A minibinder against small nuclear ribonucleoprotein Sm D2

The target is small nuclear ribonucleoprotein Sm D2 from Brassicales.

Target sequence: MSVKNNTQVLINCRNNRKLLGRVRAFDRHCNMVLENVREMWTEVPKTGKGKKKALPVNRDRFISKMFLRGDSVIIVLRNPK

Starting binder: PRKLAEREIGGYLVEAYLLDSGSIEIVMRPIDPSSNEPIPFEVDSAEQLRKYLRIMLEGFPDEAEEFIEEALRRAQ

In silico complex, binder last:
């Protein structure tokens, strides 16, 4: 089933990635086609041995269109406008 | 649009604006000059503002809460 509602969503995924974008289509298994996506995540620089703590670093990138498997989704927040 | 709050959080300059529609627009502008474009989004309630920003700024919860409360206070 395709939905033509181009709704803004924020999605928290199991791989510690956050996706802010618009839903172009979804099905009953929560598989989604998203567009104009900003993927965001936080990294803590690794030293390999845990000898020191580093401050978290926020990262992001733009993805014009992507397919998201429903089994990767933890939380979906929708803004109907 | 009226500016409600502005604060540096987690490598972003985070701005909130009250739109004529009554929605709040959030713009997250990277501070680092390697700098991607700003990340804009809108929310239409205090509940959505909290939910979105708590996720978006999860590494900086105290700063996020202060920003949220300032923005909501000024939206009144």
């Amino acid at each position: 089933m395709s939905v033509k509602n181009n709704t803004q969503v924020l999605i928290n995924c199991r791989n510690n990635r956050k996706l802010l974008g618009r839903v172009r289509a979804f099905d009953r298994h929560c598989n989604m086609v998203l567009e104009n996506v900003r993927e965001m995540w936080t990294e803590v620089p690794k030293t390999g041995k845990g000898k020191k703590k580093a401050l978290p670093v926020n990262r992001d990138r733009f993805i014009s269109k992507m397919f998201l498997r429903g089994d990767s989704v933890i939380i979906v927040l929708r803004n109907p406008k | 649009p009226r500016k409600l709050a502005e604060r540096e959080i987690g490598g972003y300059l985070v701005e909130a604006y009250l739109l004529d529609s009554g929605s709040i627009e959030i713009v997250m502008r990277p501070i680092d000059p390697s700098s991607n474009e700003p990340i804009p989004f809108e929310v239409d309630s205090a509940e959505q503002l909290r939910k979105y920003l708590r996720i978006m700024l999860e590494g900086f919860p105290d700063e996020a809460e202060e920003f949220i409360e300032e923005a909501l206070r000024r939206a009144q």

Every structure and every effect on binding described here comes from computation, not experiment.

The first variant makes the binder substitutions Y12→M, P38→A, E42→G and I55→Q. In summary, a predicted setback. In the starting binder, Y12 hydrogen-bonds to target D60, and I55 lies against target L10, K18 and L77. Methionine lacks the hydroxyl and glutamine brings polarity to a largely nonpolar patch, but the variant has no reliable pose in which to check either explanation.

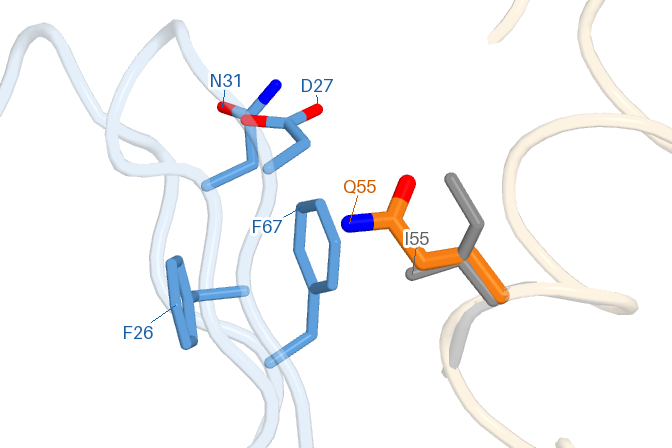
I55→Q with the old binder overlaid on the new pose, showing the old side chain in gray, the new in orange, and target F26, D27, N31 and F67 in blue. Only one of the repeated predictions is pictured each time, with dashes for its possible hydrogen bonds; the text counts only contacts that most of the models share.

Pairing E37→L with F60→Y is likely an improvement. Binder residue 37 keeps its backbone hydrogen bond to target R38, while residue 60, which grazed target N58, has no lasting contact as tyrosine. Elsewhere, binder Y52 gains a hydrogen bond to target Q8. Neither edited site clearly explains the gain. This variant becomes the current lead.

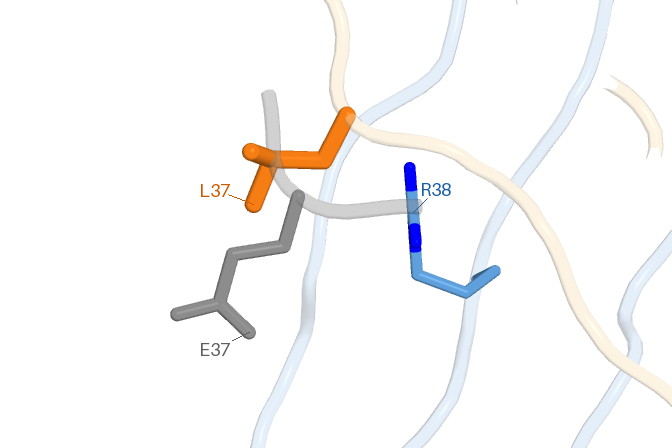
E37→L beside target R38.

P40→D is predicted, relative to the current lead, to be strongly detrimental to binding. The proline, in the binder's fourth strand, only brushes target L20, yet its replacement leaves no dependable pose. So slight a contact does not explain the loss.

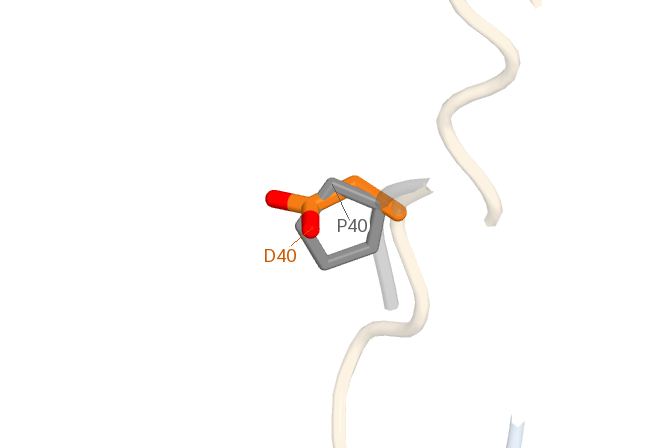
P40→D, with the old binder overlaid on the new pose and no target residue near enough to draw.

For M28→I, Q48→E, M56→L and E58→K together, the prediction is a large setback. In the lead, binder Q48 hydrogen-bonds to the backbone of target R78, M56 rests on target L10 and M40, and E58 forms a salt bridge with target K18; binder M28 has no stable partner. Reversing the charge opposite target K18 plausibly hurts, but the pose is uncertain and no substitution is isolated.

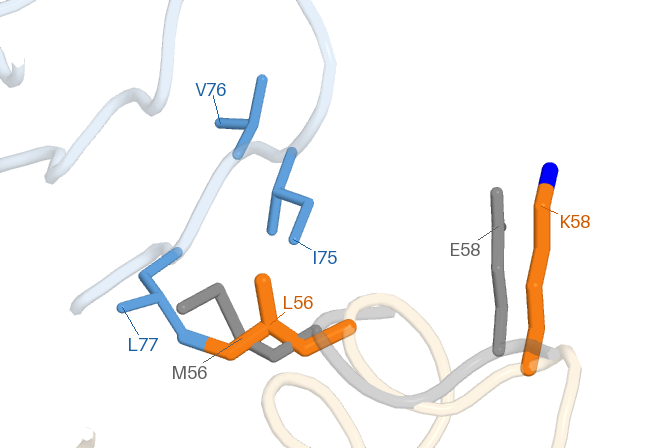
M56→L and E58→K, with the old binder overlaid on the new pose, near target I75, V76 and L77.

K51→A is likely a setback. Alanine still touches target L77, as lysine did, and binder F41 gains contact with target Q8 and L77. However, binder E42 and Y52 lose their hydrogen bonds to target Q8, and Q48 comes away from target N79. In this setting those indirect losses may outweigh the new packing.

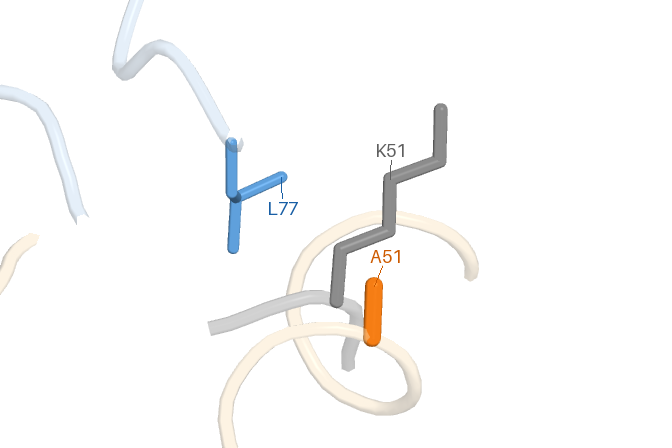
K51→A beside target L77.

Combining G10→P, P40→I, Y52→I and I55→M is expected to be strongly detrimental to binding. The lead's G10 makes a backbone hydrogen bond to target N58, while its Y52 and I55 both cover target L10 and L77. Proline could distort the loop, and isoleucine may not fill the space of an aromatic ring, though the modelled pose is too doubtful to confirm this.

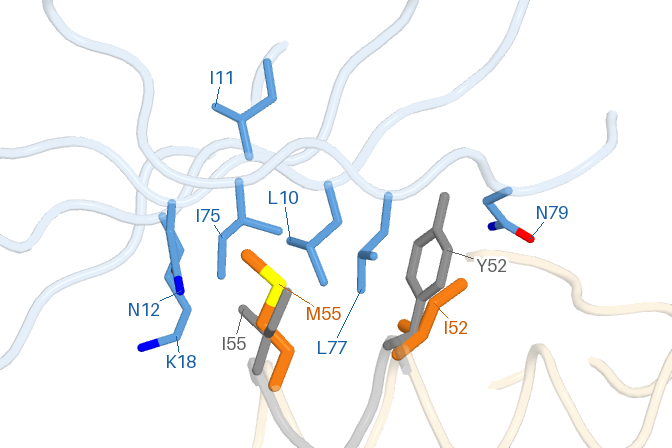
I55→M and Y52→I among target L10, N12, K18, I75 and L77.

The forecast for Y12→R, I39→V, E42→I and Q48→L is a large setback. In the lead, binder I39 nestles against target R38, M40 and D60. Valine shortens that side chain, and leucine cannot reproduce the hydrogen bond from binder Q48 to the target backbone. Without a trustworthy pose, the cause remains open.

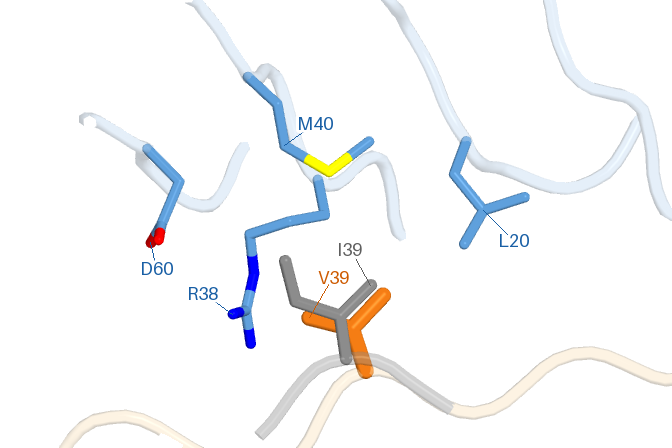
I39→V with target L20, R38, M40 and D60.

N36→L with E58→R is likely a large setback. The lead's N36 lies against target D60, and its E58 pairs with target K18. Arginine would set one positive charge against another, a reasonable suspect, although the binder cannot be placed reliably and the leucine may contribute.

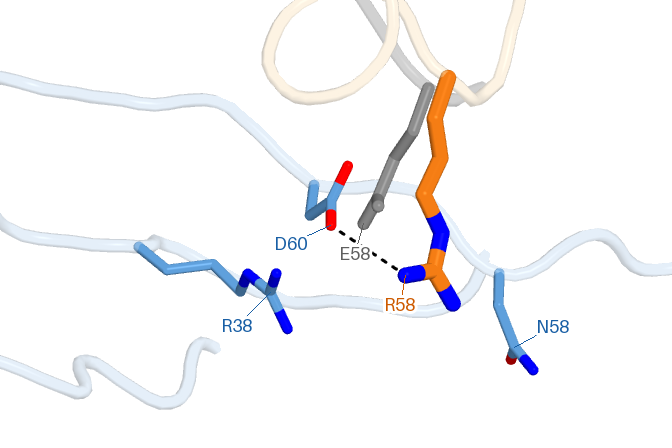
E58→R, with the old binder overlaid on the new pose, near target R38, N58 and D60.

G10→P, P38→A, E42→D and E58→K are together predicted to be strongly detrimental to binding. In the lead, the first three positions make backbone hydrogen bonds to the target, which depend on local conformation. Altered geometry or the reversed charge facing target K18 could explain why no convincing pose emerges.

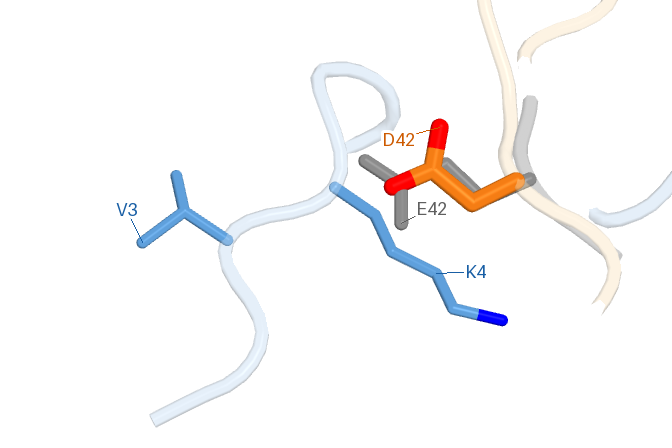
E42→D, with the old binder overlaid on the new pose, near target V3 and K4.

For N36→G with Y52→F, the computed result is a setback. Glycine retains little of the contact with target D60. Phenylalanine stays on target L10 and L77 but lacks the hydroxyl that bonded to target Q8. The pose shifts, bringing binder F41 onto target L10, L77 and N79 and taking binder I55 off target L77. The cost cannot be assigned to either substitution alone.

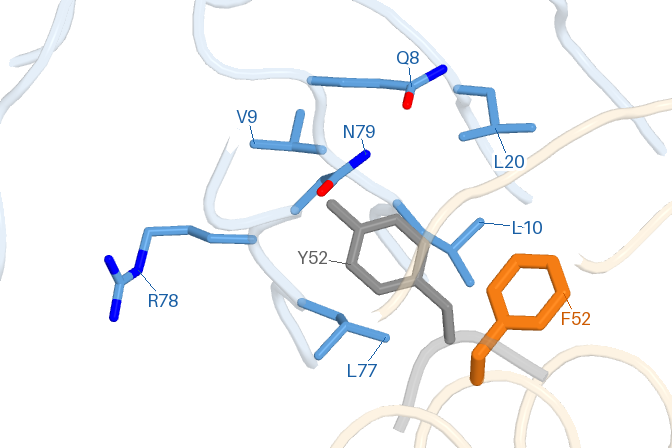
Y52→F with target Q8, L10, L20 and L77.

Q48→K is likely a large setback. The binder's glutamine hydrogen-bonds to the backbone of target R78 and leans on target N79, whereas the lysine variant finds no well-defined pose. The lead's present arrangement may depend on those contacts.

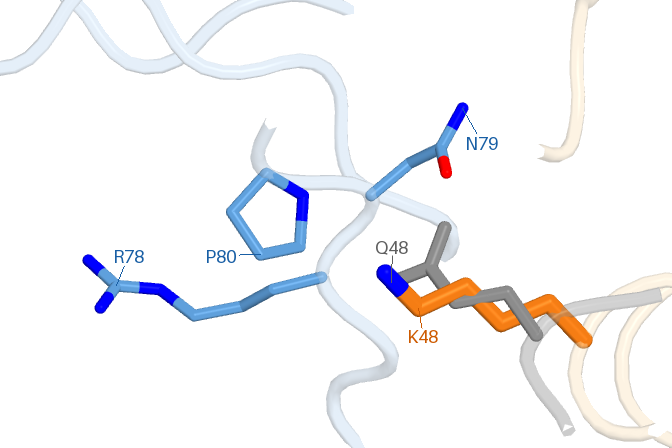
Q48→K beside target R78, N79 and P80.

Combining P40→D, Q48→K, K51→A and Y52→F is predicted, relative to the current lead, to be strongly beneficial for binding. The pose shifts, and binder F41 gains packing against target L10, L77 and R78. Binder A51 and F52 remain on target L77, while D40 and K48 make only glancing contact; the hydrogen bonds to target Q8 and R78 disappear.

Each of these substitutions has fared poorly before, three of them alone. Together they may favor an arrangement that relies more on aromatic packing and no longer needs the old hydrogen bonds. New contacts for binder F41 cannot be the whole explanation, since they also arise in losing variants. All four substitutions are carried into the current lead.

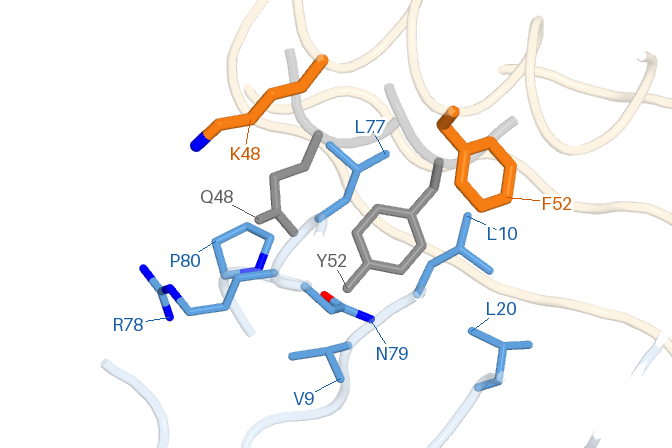
Y52→F and Q48→K with target L10, L20, L77, R78 and N79.

The prediction for N36→H with L37→Q is a large setback. Histidine settles against target N58 and D60, where asparagine only skimmed target R38 and D60, and glutamine keeps the backbone bond to target R38. Binder S35 gains a hydrogen bond, while F41 loses contact with target R78. The contacts hardly explain so large a drop, though losing a nonpolar side chain at binder position 37 may matter.

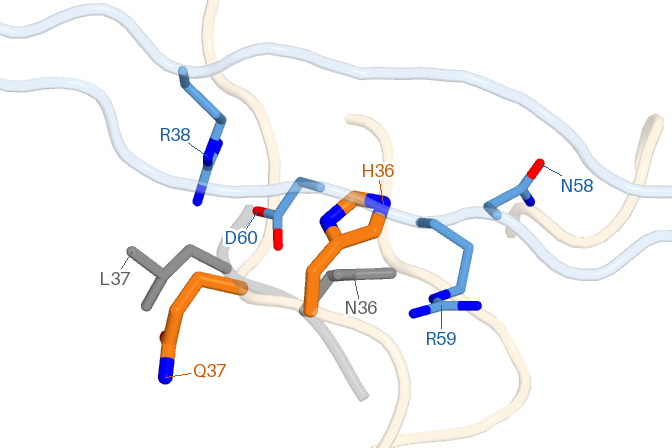
N36→H and L37→Q with target R38, N58, R59 and D60.

The set L37→A, F41→N, E58→D and Y60→L is likely a large setback. Binder F41 spans target L10, L20, L77, R78 and N79, whereas asparagine offers only a hydrogen bond to target N79. Binder A37 keeps its backbone bond, D58 keeps the salt bridge, and L60 gives up a faint contact with target P56. Loss of the ring is the most evident suspect, but it is not tested alone.

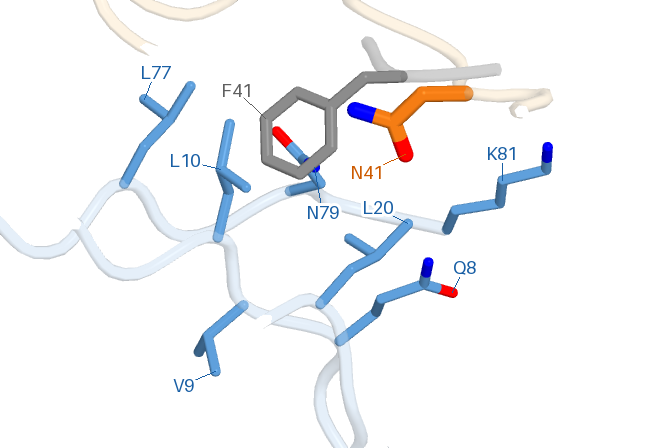
F41→N with target L10, L20, L77 and N79.

P38→E is expected to be beneficial for binding the target. The glutamate has no persistent contact, and the backbone bonds from binder residues 37 and 38 to target R38 are lost. Instead, binder N36 hydrogen-bonds to target R38, S35 bonds to target D60, and E25 forms a salt bridge with target K81. Removing proline may let the loop rearrange. The substitution joins the current lead.

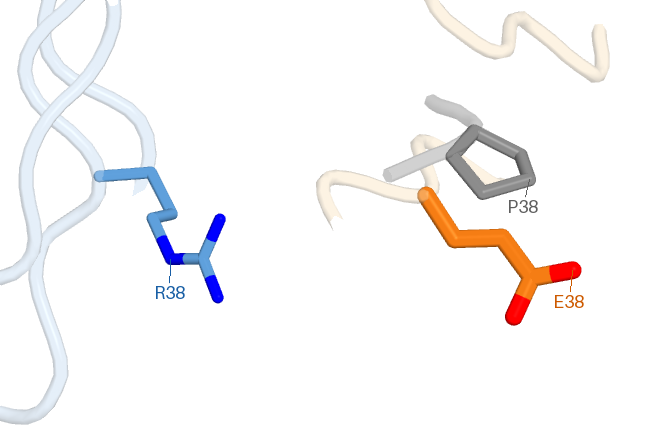
P38→E beside target R38.

For E42→R, the prediction is a neutral change. Arginine preserves the backbone bond to target N79 and the contact with target P80, as suits a position that seems to work through its main chain. Binder E25 and D40 lose their salt bridges to target K81, suggesting that these add little. The lead keeps E42.

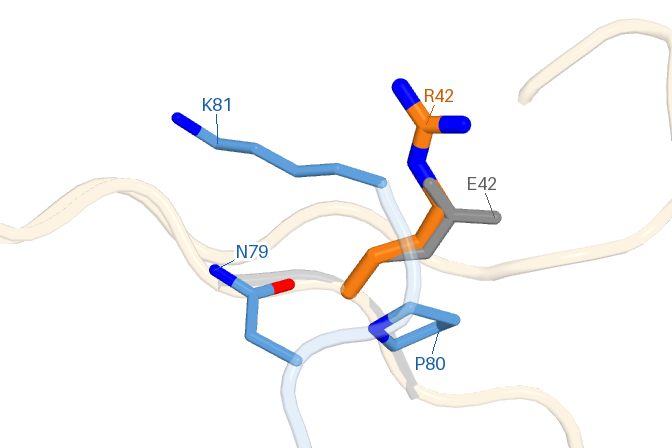
E42→R with target N79, P80 and K81.

The combination of P1→M, I39→N, F41→H and M56→E is likely a large setback. Binder P1 has no regular target contact, but I39, F41 and M56 between them cover target L10, L20, M40 and L77. Polar replacements would probably be costly to bury there, and the variant has no credible pose.

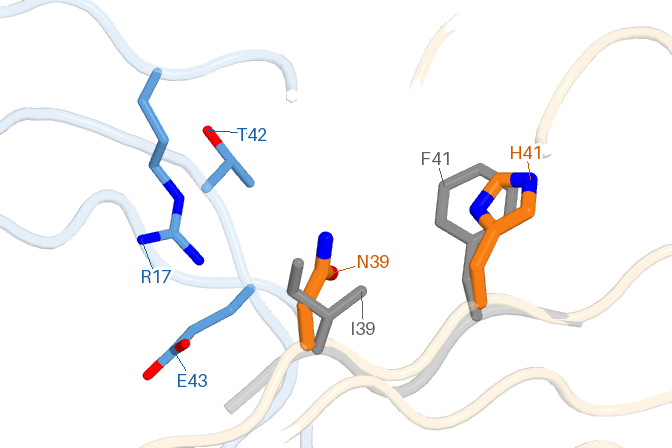
F41→H and I39→N, with the old binder overlaid on the new pose, near target R17, T42 and E43.

The best design carries E37→L, P38→E, P40→D, Q48→K, K51→A, Y52→F and F60→Y. It has a confidently modelled interface and is predicted to bind far better than the starting binder.

Final binder: PRKLAEREIGGYLVEAYLLDSGSIEIVMRPIDPSSNLEIDFEVDSAEKLRAFLRIMLEGYPDEAEEFIEEALRRAQ

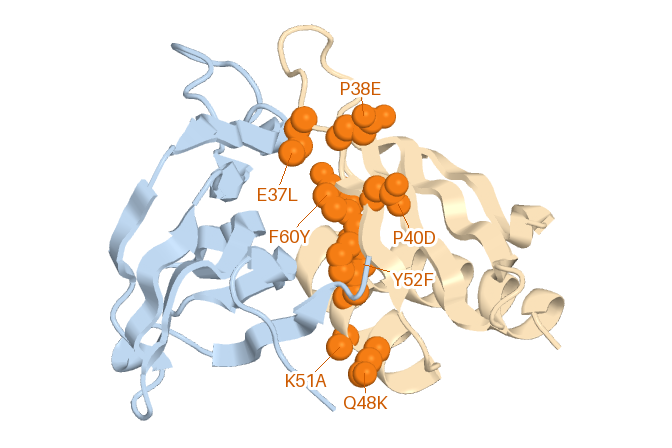
The final complex, with the target in pale blue, the binder in pale orange and the substituted side chains as orange spheres.

The predictions favor a binder that covers the target's nonpolar strand residues L10, L20, M40, I75 and L77. Aromatic rings at binder positions 41 and 52 do this alongside the aliphatic L37, I39, A51, I55 and M56. At the edges, the favored design has an acidic residue 58 opposite target K18, small polar residues 35 and 36 bonding to target D60 and R38, and Y12 against target N58. Backbone hydrogen bonds join binder G10 to target N58 and binder residues 40 and 42 to target N79, with either charge tolerated at position 42.

The predictions argue against polar residues in the nonpolar patch, a positive charge at binder position 58 and proline at position 10, although that evidence comes from combined substitutions. They prefer glutamate to proline at binder position 38 in the final setting, and they favor binder D40, K48, A51 and F52 as a set, so these are best not adopted piecemeal.